Engineer: The target is ribonuclease M5 from an unclassified Mesoplasma, possibly just one domain: METSEIKGFQPAVVVVEGKTDSAKLKKIYGETIKVLETSGMGINREIINQIKTLGIDHQIIVFTDPDTPGKKIREIINQALEGEVYNAFIEKKDILKPGKIGIAEASDEAIIKAMGNLIIFDQHQSLTWKEYLDSGFFQPLIRKQICAYYHFDQLNNKTLFKWLNWMNLSAQEIQQILEESE

The starting nanobody, numbered sequentially, is: QVQLVESGGGLVQAGDSLRLSCAASGRTYGIYDMGWFRQALGKEREFVAVITSLGGSTYYTDSVKGRFTISRDNAKNTVYLQMNSLKPEDTAVYYCARSHPGRLDTLKDAEKYNYWGQGTQVTVSS

Predicted structure:
């Protein structure tokens, strides 16, 4: 019975910042893993076009470092692509070496967990800025609670508002999450 | 709920071919490795084949290498097991399974897979 659209059976490409990240993923998942390196801060129009081209027949997984450059790279990619983009998140607390913030420095188990809990972003507008404010999501404790639920590191209000929309979450859905979380 | 549904089993003669299909019903999100296992009467469930999500790599148990091919059809979101040159010892219930991507060395372990189909019977007569 061929009845439903099933995401996740299709091939995937993982987009990372650099060569050490790629090497880490190859160690875990094997040498045939499809990885595209953005060269970190060197992400440019050519790399974005490569990702768009791959996205025609691959699922795109963005897995960047849990730091400011990694967040910016993730947002550039998600802003540029039309359609669903999978996002893997690793928290700073899962980085094993002091002074380095990169997925290459995380344990195999943390990486596998992140890859098993992908968050889909798309160009949705499920929440207005007024609703965000009226619902109280801007408040520091509430914002932190929402971010913790999704394993995001701290986000400012503008970024969180954008990501909640990309996740296609309504104010009511977010309120339910907060109630379930206490 | 997500359900995996196998199809394409049946009764065939030795040397024949069959193609099994695996489709998921319901909404599902994620990237998954997809495996085929089989269980002959009175035996433990054994690994047959896997196709990985992250590289499209395929792996087979030794007894089926060169005869079986696992593949996927992106347009149909379906995973296949093409079984050629079937032998009586291939007789089993064949199960499709899925798991989140994990370490390469765990792909043949049934315990890694958290969603299973109901199975489809393949019987190969001599």
């Amino acid at each position: 019975m061929e009845t439903s659209e099933i995401k996740g059976f299709q091939p995937a490409v993982v987009v990372v910042e650099g060569k050490t990240d790629s090497a880490k993923l190859k160690k875990i998942y094997g040498e045939t893993i499809k990885v595209l390196e953005t060269s970190g801060m060197g992400i440019n129009r050519e790399i974005i076009n490569q990702i768009k081209t791959l996205g025609i027949d691959h699922q795109i997984i963005v897995f960047t470092d849990p730091d400011t450059p990694g967040k910016k790279i993730r947002e550039i990619i998600n802003q540029a692509l039309e359609g669903e983009v999978y996002n893997a998140f690793i928290e700073k607390k899962d980085i094993l070496k002091p002074g380095k913030i990169g997925i290459a420095e995380a344990s195999d188990e943390a990486i596998i967990k992140a890859m098993g809990n992908l968050i889909i972003f798309d160009q949705h507008q499920s929440l207005t800025w007024k609703e965000y404010l009226d619902s109280g999501f801007f408040q520091p404790l509430i914002r932190k609670q929402i971010c913790a639920y999704y394993h995001f590191d701290q986000l400012n209000n503008k970024t969180l508002f954008k990501w909640l929309n990309w996740m296609n979450l309504s104010a009511q859905e977010i309120q339910q999450i907060l109630e379930e979380s206490e | 709920q997500v359900q995996l549904v196998e199809s394409g089993g049946g009764l065939v003669q030795a040397g024949d071919s069959l193609r099994l299909s695996c489709a998921a019903s319901g909404r599902t999100y994620g990237i998954y490795d997809m495996g085929w296992f089989r269980q002959a009467l009175g035996k433990e469930r054994e690994f047959v084949a896997v196709i990985t999500s992250l590289g499209g790599s395929t792996y087979y148990t030794d007894s089926v290498k060169g005869r079986f091919t696992i593949s996927r059809d992106n347009a149909k979101n379906t995973v296949y097991l093409q079984m050629n040159s079937l032998k009586p010892e291939d007789t089993a219930v064949y199960y499709c399974a899925r798991s989140h991507p994990g370490r390469l060395d765990t792909l043949k372990d049934a315990e890694k897979y958290n969603y299973w189909g109901q199975g489809t019977q393949v019987t190969v007569s001599s």

Analyst: All structures and binding outcomes here are predictions from modelled interfaces, not measurements.

Engineer: What do the binder replacements G55M in CDR2 and G102R in CDR3 do together?

Analyst: The variant is a far poorer predicted binder. Both glycines lightly brush the target, G55 at T32, I33 and K34, and G102 at I28 and Y29. Long side chains may not fit, but with no reliable pose, neither can be singled out.

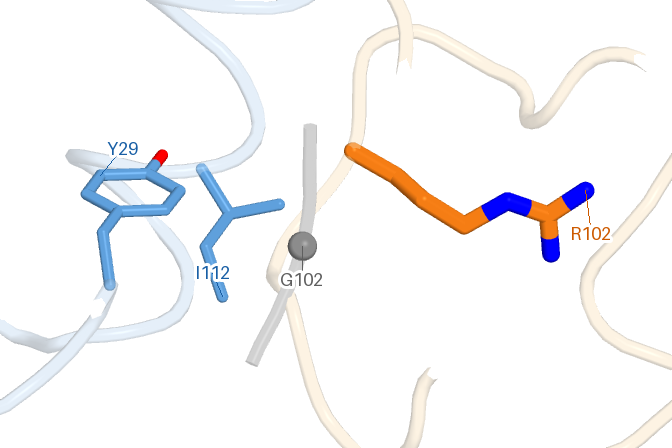
G102R overlaid on the earlier pose near target Y29 and I112, with old side chain gray, new orange and target blue. Dashes in these pictures mark polar contacts in a single prediction; only those that persist from model to model count as bonds in the text.

Engineer: What about L54F in CDR2?

Analyst: It is expected to be a much weaker binder. Binder L54 nestles against target Y29, I33 and M115, while phenylalanine yields no dependable pose. This hydrophobic patch may be too tight for a rigid ring.

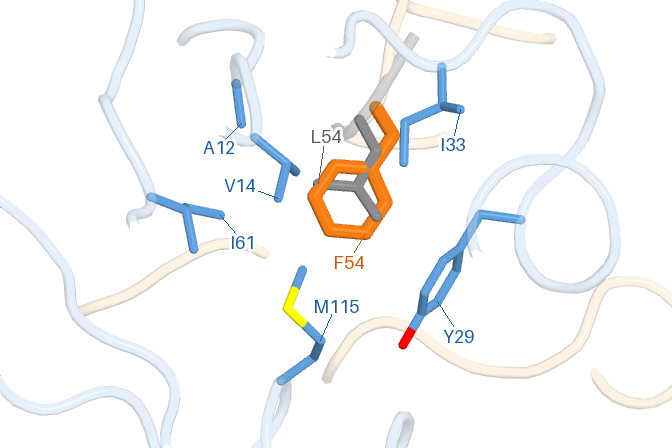
L54F with target Y29, I33, I61 and M115.

Engineer: And Y29R in CDR1, with L54P and G102N?

Analyst: That is a poorer predicted binder, and it docks differently. Binder residue 29 leaves target I120, and residue 54 trades its hydrophobic patch for target K7. Binder N102 hydrogen-bonds to the backbone of target I120 and M167, apparently without compensating.

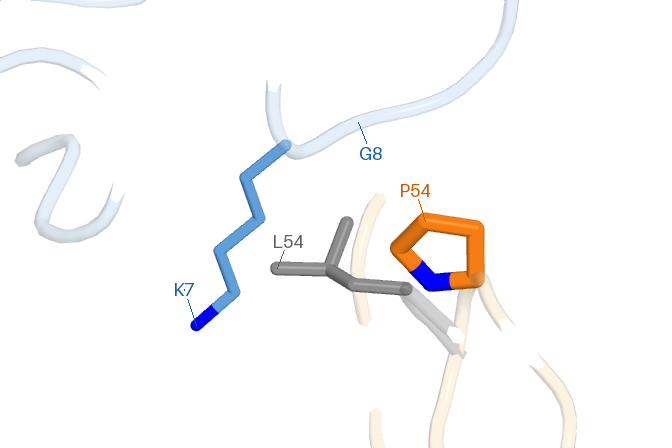
L54P near target K7 and G8, with the old binder overlaid on the new pose.

Engineer: How does K108Y in CDR3 fare?

Analyst: A weaker binder is expected. Neither lysine nor tyrosine consistently touches the target, so the contacts leave this unexplained.

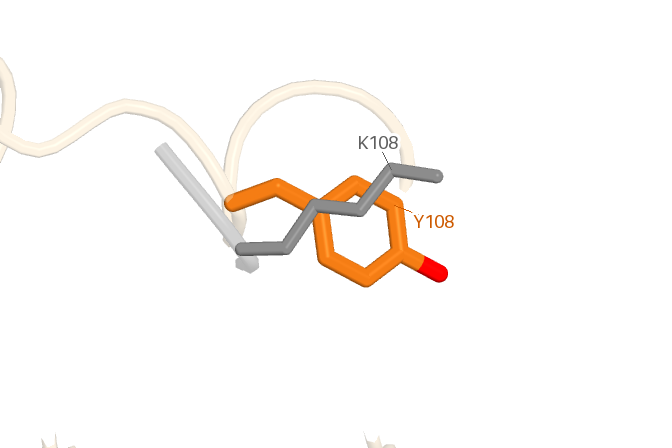
K108Y, with no target residue close enough to draw.

Engineer: What happens with R103P, also in CDR3?

Analyst: It is a better predicted binder and becomes the incumbent. Arginine forms a salt bridge with target D108 and rests on I112. Proline gives up the bridge but lies against both I28 and I112. Its compact ring probably suits these nonpolar helix residues and may steady the loop.

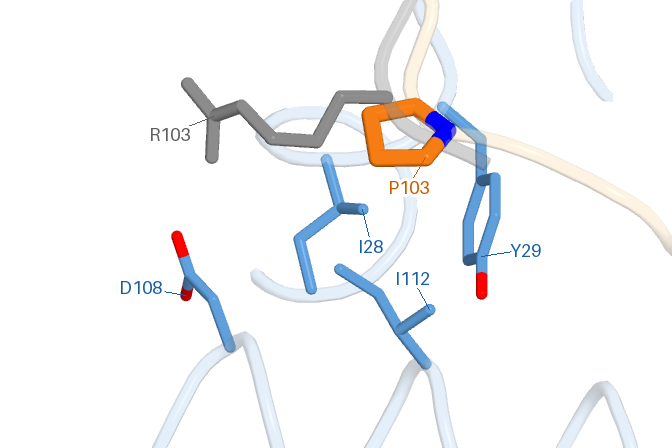
R103P with target I28, Y29, D108 and I112.

Engineer: Suppose we add S53R and G56E in CDR2?

Analyst: The result is expected to be a much weaker binder. Binder S53 pairs its backbone with target A12, and G56 grazes target P11. No convincing pose emerges with the larger, charged residues, either of which could disrupt that close approach.

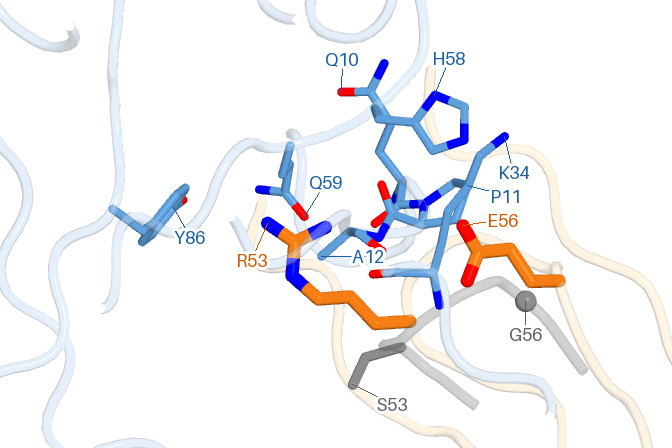
S53R and G56E overlaid on the earlier pose near target P11, A12 and Q59.

Engineer: How about M34D in CDR1 with L104V in CDR3?

Analyst: This variant is expected to be a stronger binder and takes over as incumbent. Binder D34 touches target F9, where methionine had no lasting contact. V104 keeps leucine's backbone hydrogen bond to target I28 and its contact with G30, and adds target Y29. Binder G30 also gains a backbone hydrogen bond to target Q59. Either replacement could be responsible.

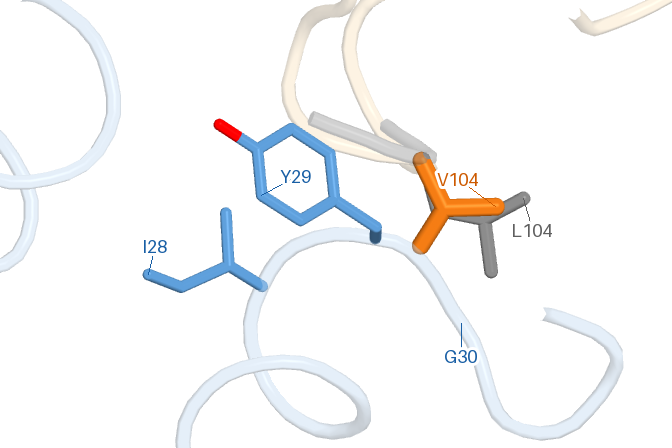
L104V with target I28, Y29 and G30.

Engineer: What of Y29S, with T52D and G55L in CDR2?

Analyst: Together they make a far poorer predicted binder. Serine barely reaches target I120 and loses tyrosine's contact with I6. Binder D52, like threonine, finds no steady partner, while L55 presses on target T32 and I33. The pose shifts, and binder G30 loses its hydrogen bonds to target Q59 and Y86, which new backbone bonds elsewhere apparently cannot offset.

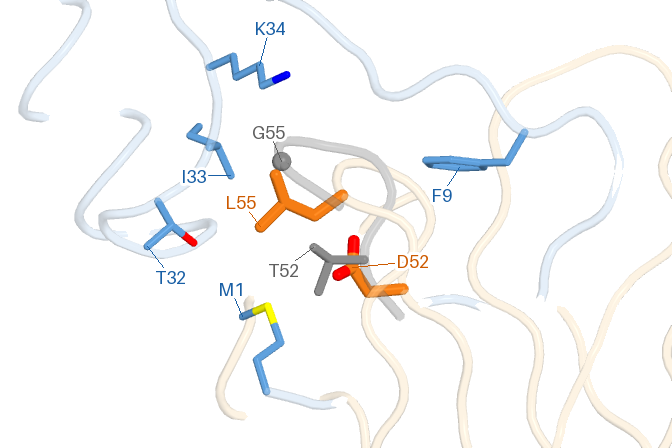
G55L and T52D with target F9, T32, I33 and K34.

Engineer: And D34N with R98E in CDR3?

Analyst: It is a comparable predicted binder, so the incumbent stays. Both positions let go of target F9, and binder G30 loses its bond to target Q59, while binder Y29 gains target Y86. The lost contacts seem dispensable, or the changes cancel.

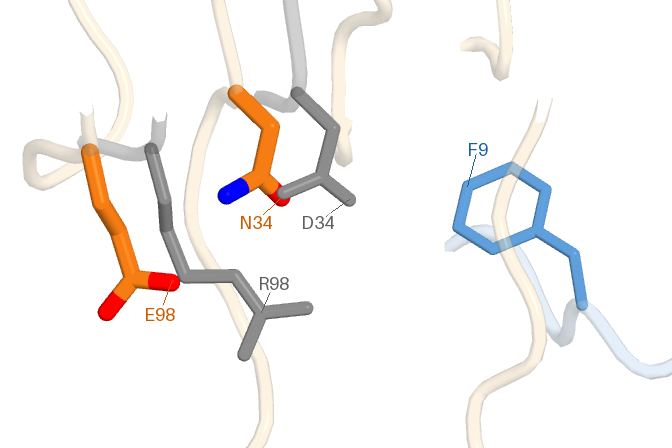
D34N and R98E with target F9.

Engineer: What does G55P do alone?

Analyst: It gives a poorer predicted binder. Proline leans on target T32 and I33, which glycine only skims, but neighbouring binder L54 moves from target Y29, I33 and M115 to A12. Glycine's small size or backbone freedom probably lets that leucine seat properly.

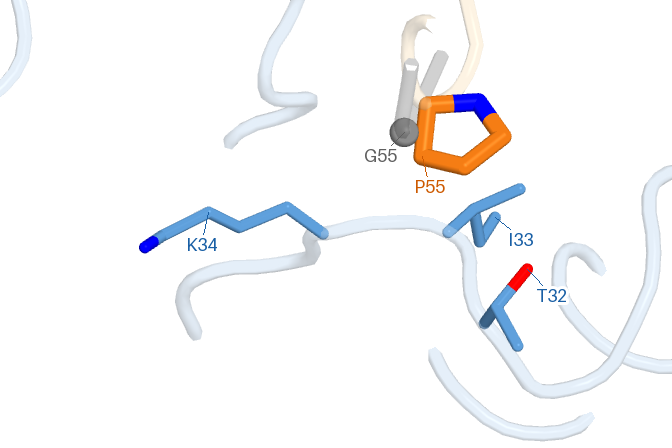
G55P with target T32, I33 and K34.

Engineer: What about A110P in CDR3?

Analyst: The variant is expected to be about as strong a binder, and is not kept. Neither alanine nor proline has a persistent target contact.

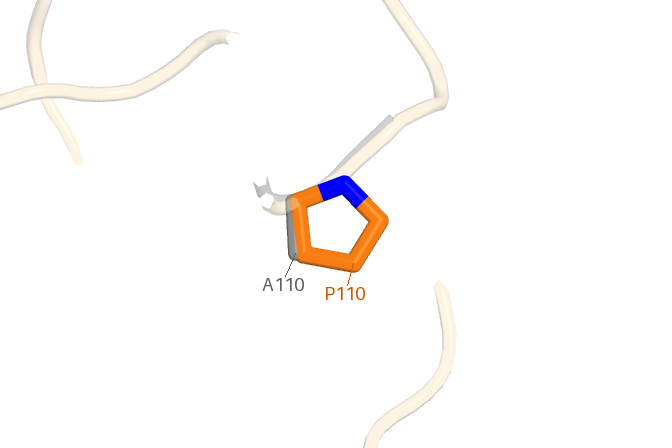
A110P, with no target residue close enough to draw.

Engineer: And A110P combined with G30R in CDR1 and Y59Q in CDR2?

Analyst: That is a better predicted binder, and the new incumbent. Binder R30 keeps the backbone hydrogen bond to target Y86, though not to Q59, and binder Y29 gains target Y86 and L118. Binder residue 59 loses a faint contact with target T32, S57 loses its hydrogen bond there, and I31 leaves target A12. Since A110P alone changes little, the other replacements probably matter more, perhaps through better CDR1 packing.

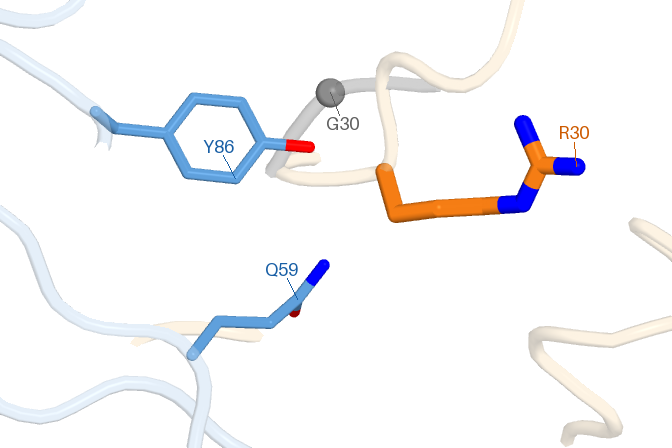
G30R with target Q59 and Y86.

Engineer: How do Y29L, G55Y and V104L fare together?

Analyst: A much weaker binder is expected. Of tyrosine's target partners Y86, L118 and I120, binder L29 keeps only I120. Binder Y55 lodges against target Y29 and I33, but the pose shifts, L54 loses target I33, and residue 104 loses its backbone bond to target I28. Bulk at 55 may again be displacing its neighbours.

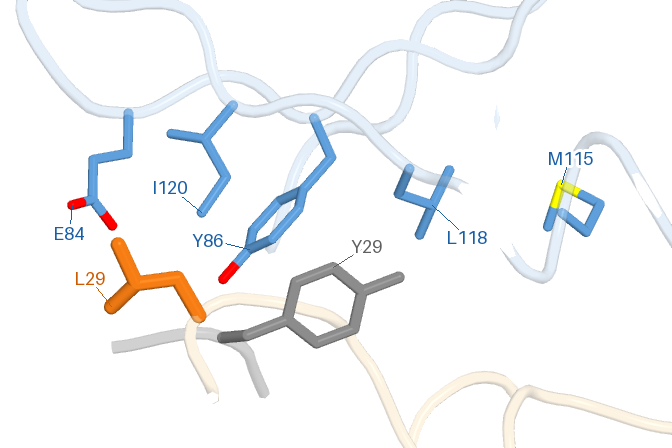
Y29L with target Y86, L118 and I120.

Engineer: What if Y29L is paired with L54F?

Analyst: The pair makes a far poorer predicted binder. Binder L29 retains tyrosine's partners, and F54 adds target A12 and I61 to leucine's. Yet binder S53 and R30 lose their backbone bonds to target A12 and Y86, and I31 loses target L118. Given L54F's earlier result, the ring plausibly wedges the surfaces apart.

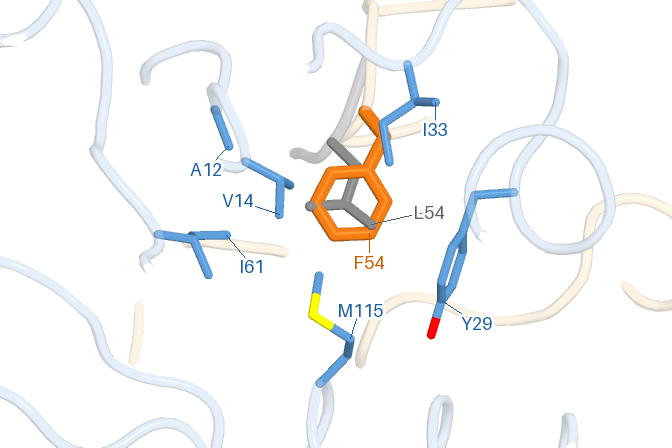
L54F with target A12, Y29, I33, I61 and M115.

Engineer: What does S53F do?

Analyst: It is expected to be a much weaker binder. Phenylalanine lies against target A12 and Q59, but serine's backbone pairing with A12 disappears. Binder R30, I31 and I51 also lose their holds on target Y86, Q59 and F9, respectively. A small side chain seems necessary for the backbones to meet.

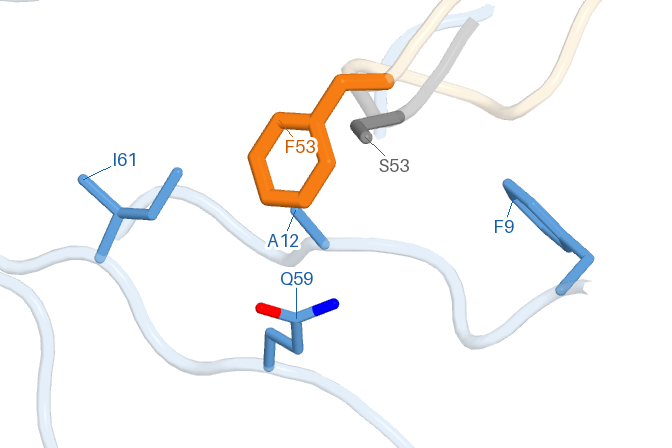
S53F with target F9, A12, Q59 and I61.

Engineer: And G102S?

Analyst: It is a similar predicted binder, leaving the incumbent in place. Serine, like glycine, just grazes target Y29. Binder N74 loses its backbone bond to target G8, at little apparent cost.

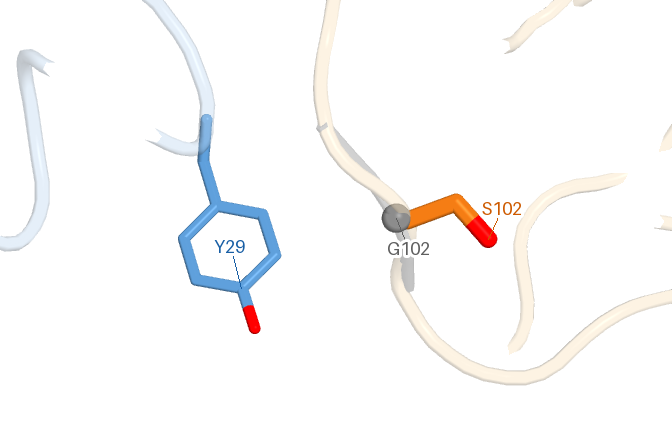
G102S with target Y29.

Engineer: How about R30G, T52D and L54I?

Analyst: That variant is a far poorer predicted binder. Binder I54 keeps leucine's partners, and residue 52 merely swaps a faint contact with target F9 for one with Y29. But the pose shifts, binder residue 30 loses its bond to target Y86, and binder Y29 loses target Y86 and L118. Loosened CDR1 packing may contribute, though no replacement is isolated.

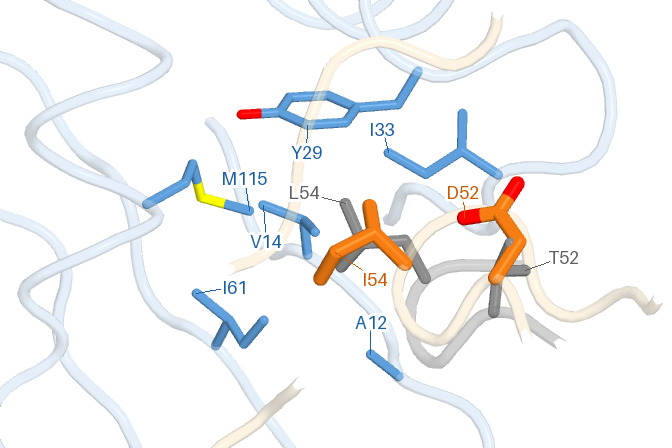
L54I and T52D with target Y29, I33 and M115.

Engineer: What about L54P by itself?

Analyst: It is expected to be a much weaker binder, with no credible pose. Proline lacks leucine's reach toward target Y29, I33 and M115, and may distort the backbone beside binder S53.

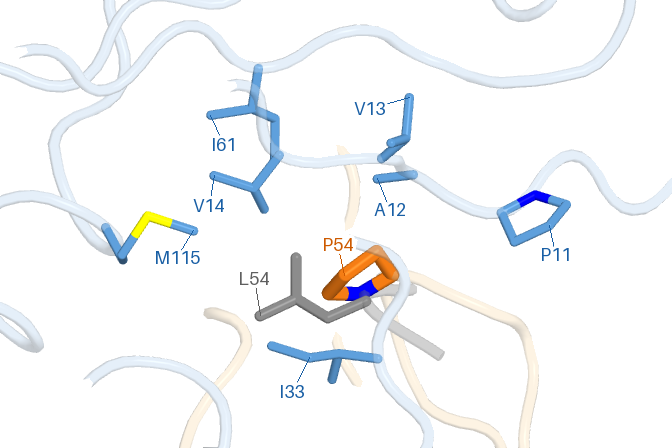
L54P overlaid on the earlier pose near target A12, I33, I61 and M115.

Engineer: Which design comes out best overall?

Analyst: The incumbent carrying G30R, M34D, Y59Q, R103P, L104V and A110P is a far better predicted binder than the start, with a confidently modelled interface: QVQLVESGGGLVQAGDSLRLSCAASGRTYRIYDDGWFRQALGKEREFVAVITSLGGSTQYTDSVKGRFTISRDNAKNTVYLQMNSLKPEDTAVYYCARSHPGPVDTLKDPEKYNYWGQGTQVTVSS

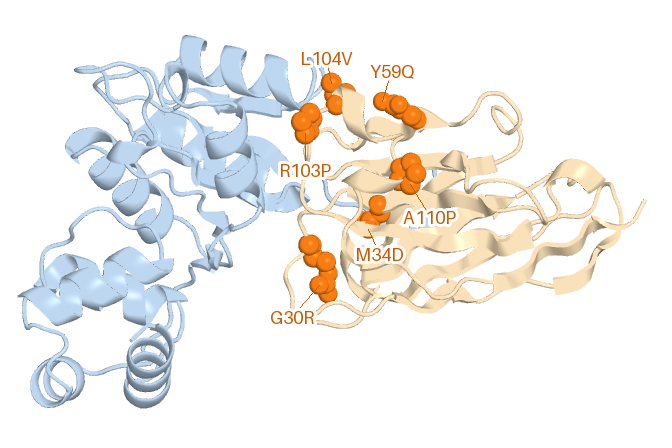
The final complex, target pale blue and binder pale orange, with side chains that differ from the start as orange spheres.

Engineer: What does this target want from a binder?

Analyst: The predictions favor snug hydrophobic packing supported by backbone hydrogen bonds. In CDR2, that means a small serine at 53 pairing with target A12, leucine at 54 against target Y29, I33 and M115, and glycine at 55.

In CDR1, the favored arrangement spreads tyrosine 29 and isoleucine 31 over the target surface around Y86 and L118, with residue 30 bonding to Y86. In CDR3, compact proline 103 covers target I28 and I112, and valine 104 pairs its backbone with I28. Binder I51 and framework R72 rest on target F9, though their replacements are untested.

The predictions discourage bulk at binder positions 53 and 55, phenylalanine or proline at 54, proline at 55 and tyrosine at 108. Extra contacts appear to be a poor trade when they unseat binder L54 or break the backbone pairing beside it.